User: The target is a DUF4334 domain-containing protein from Pseudomonas: MMQTLHSLSLSQLLARYRQLPAAEQLIGCWRAEFIGPWWLRGSAGPSIALSGMPGWYGKRFVDAQAAVNLRRRGGQLLELLPMRYSAQPSWLDGQPCVALDYGQATRRPWRWVRDELRQLDPQHCLCLTFVDLPGLRRLGFPFLLVREA

The starting nanobody, numbered sequentially, is: QVQLQESGGGLVQAGGSLRLSCTTSGFTSIFSAVSWFRQAPGEEREFVGAILANGSYTDYADSVKGRFTISRDNAKNTFYLQMNSLKTEDTAVYYCAKTKYNLGSPNPWRPEYWGQGTQVTVSS

Co-folded model of the target and the binder:
Amino acid sequence: MMQTLHSLSLSQLLARYRQLPAAEQLIGCWRAEFIGPWWLRGSAGPSIALSGMPGWYGKRFVDAQAAVNLRRRGGQLLELLPMRYSAQPSWLDGQPCVALDYGQATRRPWRWVRDELRQLDPQHCLCLTFVDLPGLRRLGFPFLLVREA
Amino acid sequence: QVQLQESGGGLVQAGGSLRLSCTTSGFTSIFSAVSWFRQAPGEEREFVGAILANGSYTDYADSVKGRFTISRDNAKNTFYLQMNSLKTEDTAVYYCAKTKYNLGSPNPWRPEYWGQGTQVTVSS
């Protein structure tokens, strides 16, 4: 990968996502990185913290159907806000992707959140977060998942 | 062990309908799928359509779009190909296949296991 994802616009990241294959072999820990324009990267952490996940670190895929978020607290990684994942049509382009959903019993705003992933390479997934509210389902917010060594 | 069993083939007049069934067991991936292919005499097998095993996504060849529908019966591990408005050029041996959605392929529905096939003959 010759070009950093930090230098791409949101439009370029979405165009890249449309070209990527579905993600595979997800089980394990993945660290999140915010990507895209500085204003998006700079606002993502505070927004996630205010939504109830201060210190968000990434995700752990537990098995073939379940994942959890990870937050850092006091040198430890804590699991919270479990998700289920499956193969679904992408909200962006209608083609298969891995989609993560929190379920309707999960507190706001997470009950409206859907993440999608596609594979950049064996160590990285390009991800989009969508909000399931009118007018927002096509606004994908990018982040990167990096496999932990 | 992977097993596939097609049924429902036969002779039908042009403009008619026929429903094929494929009973299968065991799926190994969230991107596992069931596909239908067909082969006319002297030709290579042709993609007809596919459905992800969880039912969330279907795909069809342009030649059958709007006429054929793939569905599933979750309770019985049975997948159906409903063929409407049949034409004589639809005459072929129809195969059910276990496939996997394949990353970045021109044909993303790569077969892993094939059924024995069932003959569909459309008379004018």

All structures and outcomes here are computed predictions, not measurements, and real binding may differ.

The first step is p.Asn102Ser, at a CDR3 residue with no stable target contact. Is the variant better, worse or a tie?

Expert: A predicted tie. Serine makes no lasting contact either, and the starting design remains the running best.

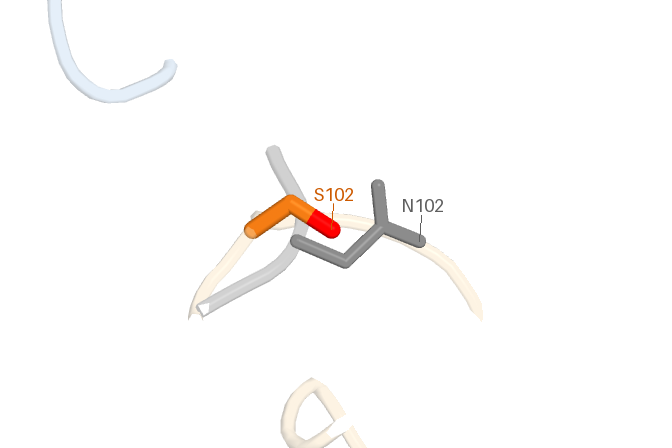
The p.Asn102Ser site, with the old side chain gray and the new one orange; target residues, otherwise blue, are too distant to draw. Only one of the repeated predictions is pictured each time, with dashes for its possible hydrogen bonds; the text follows the consensus of the predictions, so the two can differ.

User: In CDR2, Tyr57 rests against target Pro89 and Pro96 and hydrogen-bonds to Gln95. Does p.Tyr57Gln improve complementarity?

Expert: No, predicted binding worsens greatly, and the binder cannot be placed reliably. Glutamine can hydrogen-bond, but probably cannot replace a flat ring lying against proline.

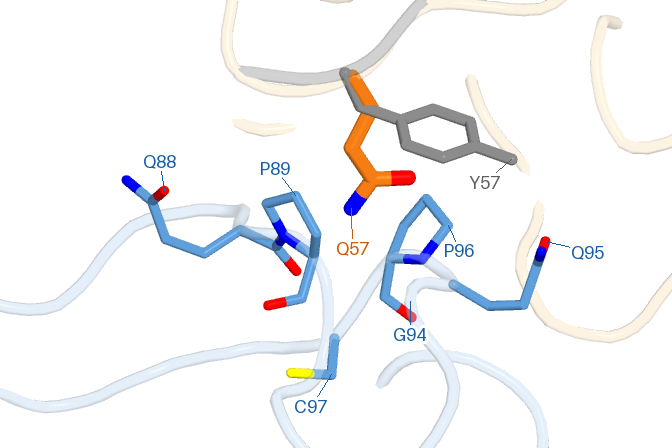
The p.Tyr57Gln variant laid onto the earlier pose, near target Pro89, Gln95 and Pro96.

User: Ser56 in CDR2 hydrogen-bonds to the target's Ala87 backbone and touches Gln88. After p.Ser56Ile, is binding more or less avid?

Expert: Far less avid, the prediction suggests, with no trustworthy binding geometry. Isoleucine lacks the hydroxyl for that bond, and its branching may crowd the target strand.

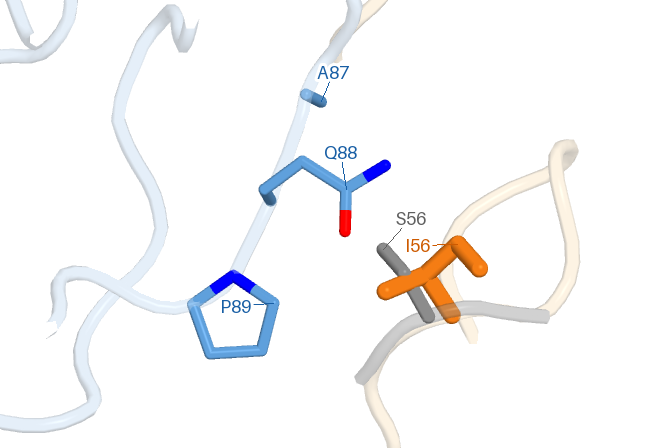
The p.Ser56Ile site beside target Ala87, Gln88 and Pro89.

User: CDR2's Asn54 also bonds to the target's Ala87 backbone. Is p.Asn54Gln/p.Ser56Gln a gain, a loss or neutral?

Expert: A large predicted loss, leaving the binder's placement uncertain. Both side chains stay polar but may be too long to meet the strand, though neither can be blamed individually.

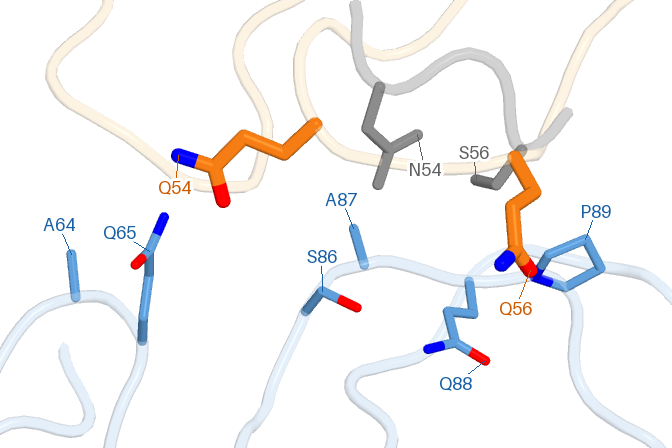
The p.Asn54Gln/p.Ser56Gln sites near target Ser86, Ala87 and Gln88.

User: Suppose p.Tyr57Val replaces the ring that meets target Pro89, Gln95 and Pro96. What happens to binding?

Expert: It is expected to weaken sharply, and no dependable pose emerges. Valine is hydrophobic, but likely too short to cover this patch.

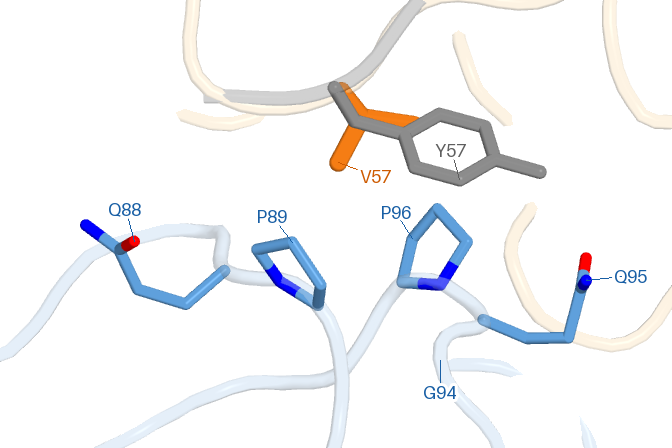
The p.Tyr57Val variant laid onto the earlier pose, by target Pro89, Gln95 and Pro96.

User: Ile30 in CDR1 lies along target Tyr85, Ser86 and Ala87. Tag p.Ile30Met as better, worse or a tie.

Expert: Better, as modelled. Methionine keeps those contacts and adds target Val98, probably because its longer, flexible chain reaches a second strand. This becomes the running best.

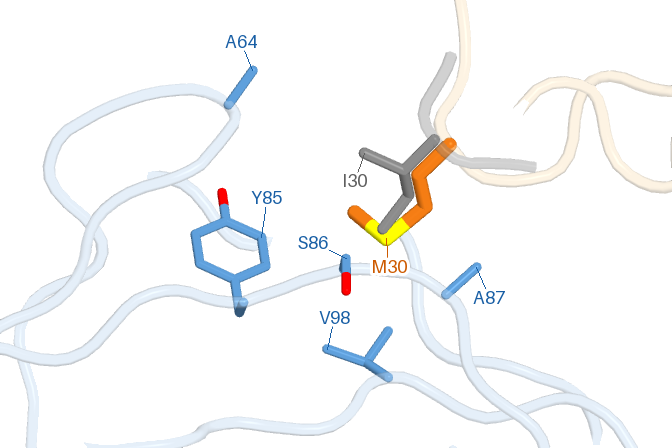
The p.Ile30Met site with target Tyr85, Ser86, Ala87 and Val98.

User: Lys100 in CDR3 forms a salt bridge with target Glu24. Does p.Lys100Gly improve the fit?

Expert: No, computed binding is much worse, with no reliable docking arrangement. Glycine offers that acidic loop residue no partner and may also loosen CDR3.

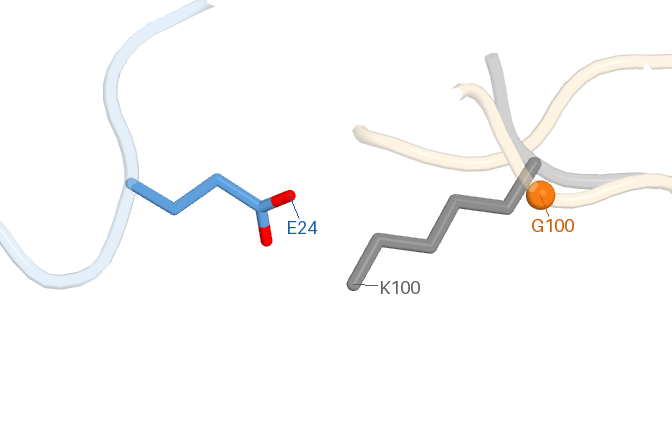
The p.Lys100Gly variant laid onto the earlier pose, with target Glu24.

User: Neither Asn102 nor Pro108 in CDR3 touches the target consistently. Is binding tighter or looser after p.Asn102Ser/p.Pro108Arg?

Expert: Tighter, according to the prediction, and both mutations join the running best. Arg108 hydrogen-bonds to target Gln95, while Ser102 has no steady partner. Since the serine alone tied earlier, the long, polar arginine is the likelier contributor.

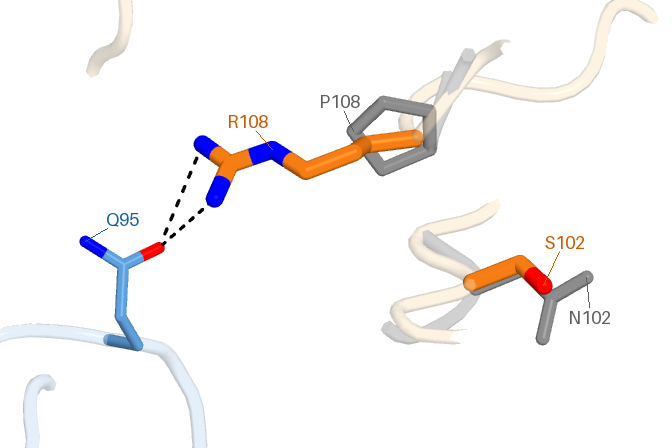
The p.Asn102Ser/p.Pro108Arg sites with target Gln95.

User: The binder's Tyr57 now contacts target Pro89, Gln95 and Pro96, hydrogen-bonding to the glutamine. Label p.Tyr57Phe as gain, loss or neutral.

Expert: Neutral in the prediction, so tyrosine stays. Phenylalanine loses the hydrogen bond and target Pro89 but still lies against Gln95 and Pro96, suggesting that the ring matters more than the hydroxyl.

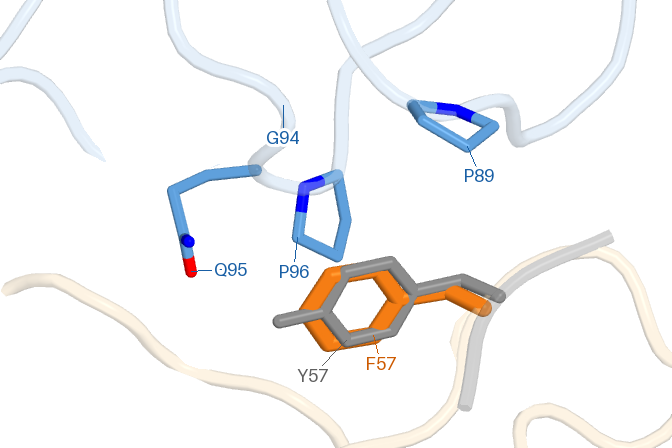
The p.Tyr57Phe site near target Pro89, Gln95 and Pro96.

User: Leu103 in CDR3 leans on target Leu20 and Pro21. What would p.Leu103Gly do?

Expert: Predicted binding improves, making this the running best. Gly103 only grazes target Leu20, Pro21 and Ala22, but the binder's Ser102 gains a backbone-to-backbone hydrogen bond with Ala22. Shedding the side chain plausibly lets the two loops settle together.

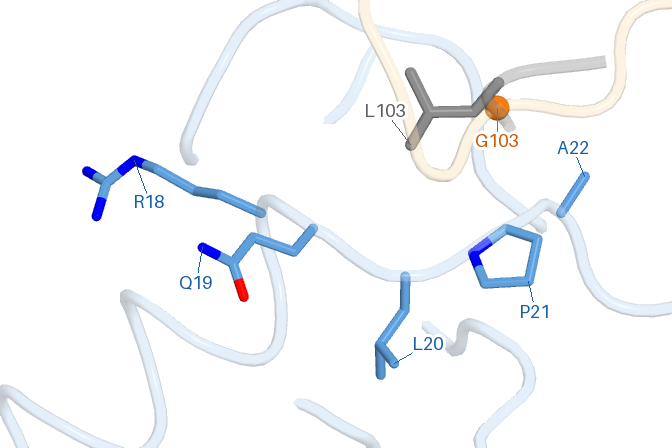
The p.Leu103Gly site beside target Leu20, Pro21 and Ala22.

User: With the binder's Tyr57 bonding to target Gln95 and covering it and Pro96, is p.Tyr57Leu better, worse or a tie?

Expert: Far worse, as computed. Leucine touches target Pro89 instead, giving up both earlier partners. A branched aliphatic group seems a poor substitute for an aromatic face here.

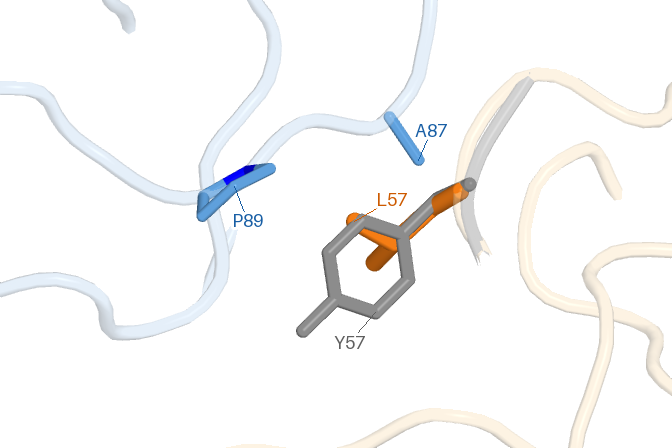
The p.Tyr57Leu site, with the old binder laid onto the new pose, near target Ala87 and Pro89.

User: The binder's Ser56 still meets target Ala87 and Gln88, while CDR3's Tyr101 sits against target Ala22 and Pro96. Does p.Ser56Thr/p.Tyr101His improve complementarity?

Expert: No, modelled binding falls steeply. Thr56 keeps the backbone bond but loses target Gln88. His101 touches target Pro21 and Pro96 and bonds to Ala22's backbone. Binder Lys100 and Trp109 gain packing against target Glu24 and Pro96, respectively, but Met30 loses target Ala87 and the binder's Ser102 loses its backbone bond. The interface may shift unfavorably, though the two mutations' effects cannot be separated.

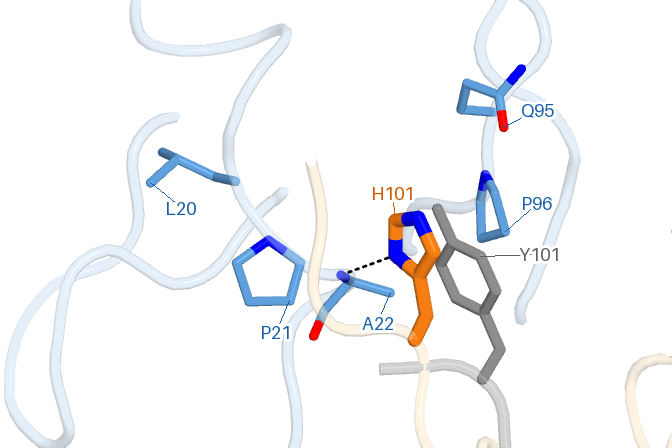
The p.Tyr101His site with target Pro21, Ala22 and Pro96.

User: Met30 spans target Tyr85 to Ala87 plus Val98, and Lys100 pairs with target Glu24. After p.Met30Val/p.Lys100Arg, is binding more or less avid?

Expert: Much less avid, by prediction. Arg100 retains the salt bridge, whereas Val30 merely brushes target Ala64 and Ala87. Lost strand packing is a plausible cause, but an effect of arginine cannot be excluded.

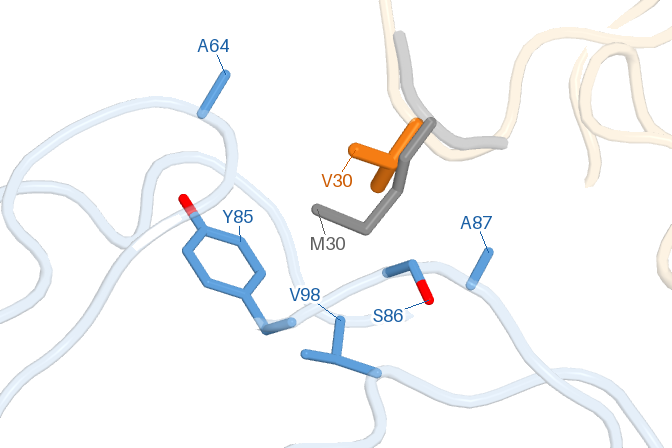
The p.Met30Val site with target Ala64, Tyr85, Ala87 and Val98.

User: Asn107 in CDR3 has no persistent target contact. Is p.Asn107Phe a gain, a loss or neutral?

Expert: Neutral, as modelled. The ring finds no steady partner either, and the running best is unchanged.

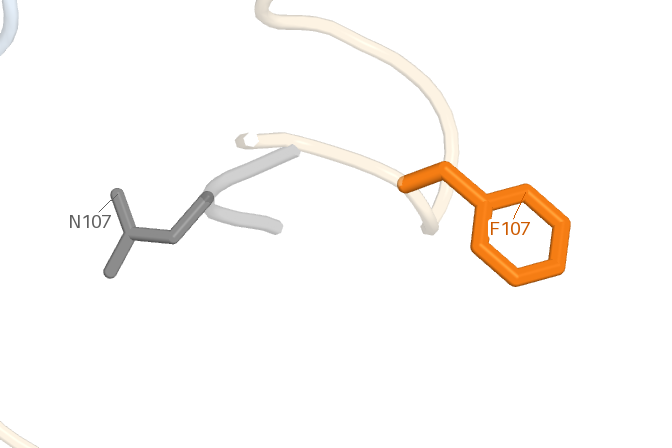
The p.Asn107Phe site, with the old binder laid onto the new pose and no target residue near enough to draw.

User: Tyr101 contacts target Ala22 and Pro96, and Gly103 skims target Leu20 to Ala22. Suppose p.Tyr101Phe/p.Gly103Ala is introduced. What happens?

Expert: Binding is expected to weaken. Phe101 keeps only target Pro96, Ala103 meets target Pro21, and the binder's Ser102 loses its backbone bond. The added methyl, the missing hydroxyl or both could disturb the loop's fit.

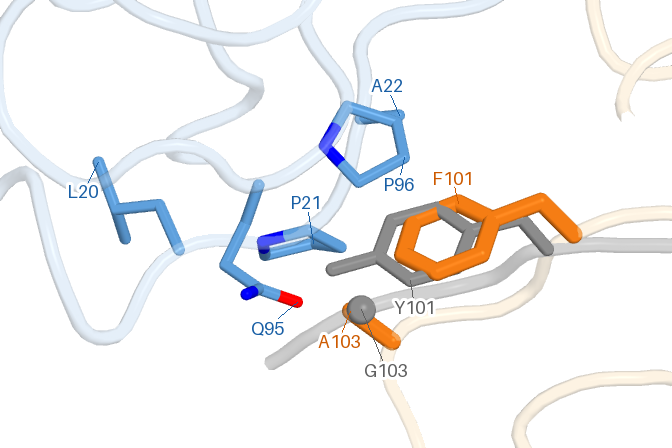
The p.Tyr101Phe/p.Gly103Ala sites near target Pro21, Ala22 and Pro96.

User: How would you tag p.Lys100His, which replaces the lysine bridging to target Glu24: better, worse or tie?

Expert: A computed tie, so lysine stays. Histidine hydrogen-bonds to the same glutamate, suggesting that a polar partner can suffice without a salt bridge.

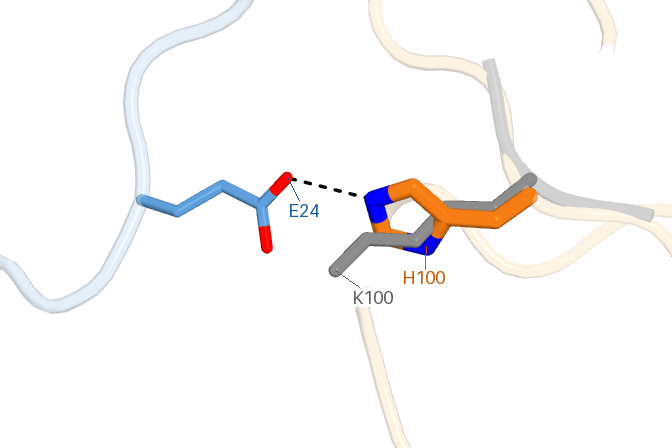
The p.Lys100His site with target Glu24.

User: Which design is best overall?

Expert: The one carrying p.Ile30Met/p.Asn102Ser/p.Leu103Gly/p.Pro108Arg, which has a confidently modelled interface and is predicted to bind far better than the start: QVQLQESGGGLVQAGGSLRLSCTTSGFTSMFSAVSWFRQAPGEEREFVGAILANGSYTDYADSVKGRFTISRDNAKNTFYLQMNSLKTEDTAVYYCAKTKYSGGSPNRWRPEYWGQGTQVTVSS

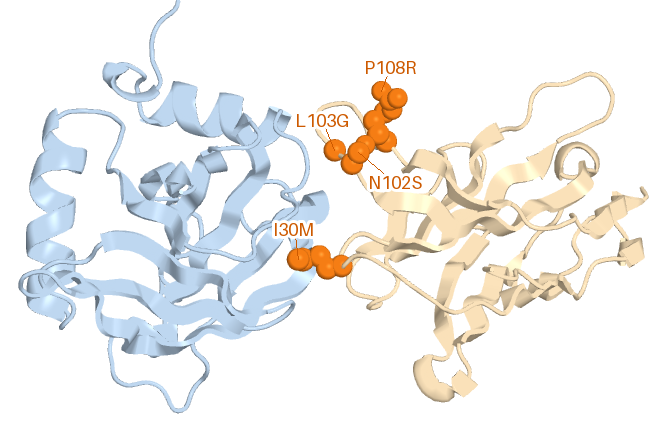
The final complex, with the target pale blue, the binder pale orange and changed side chains as orange spheres.

User: What does this target want from a binder?

Expert: Along the target's strands, the predictions favor a long, flexible hydrophobic residue at binder position 30, beside Phe31, which also reaches target Val98. They favor short polar side chains at 54 and 56 for the target's Ala87 backbone, and an aromatic ring at 57 against target Gln95 and Pro96. The binder's Leu52 and Tyr101 also contact that proline.

At the target's loop, they favor lysine or histidine at binder position 100 for target Glu24, and glycine at 103, which appears to let Ser102 bond to target Ala22. Arginine at 108 accompanies a gain, although its bond to target Gln95 is not among the final contacts.

They disfavor nonaromatic residues at binder position 57, isoleucine at 56 and glycine at 100. Paired changes that lengthen 54 and 56, shorten 30 or break Ser102's backbone bond also fare poorly.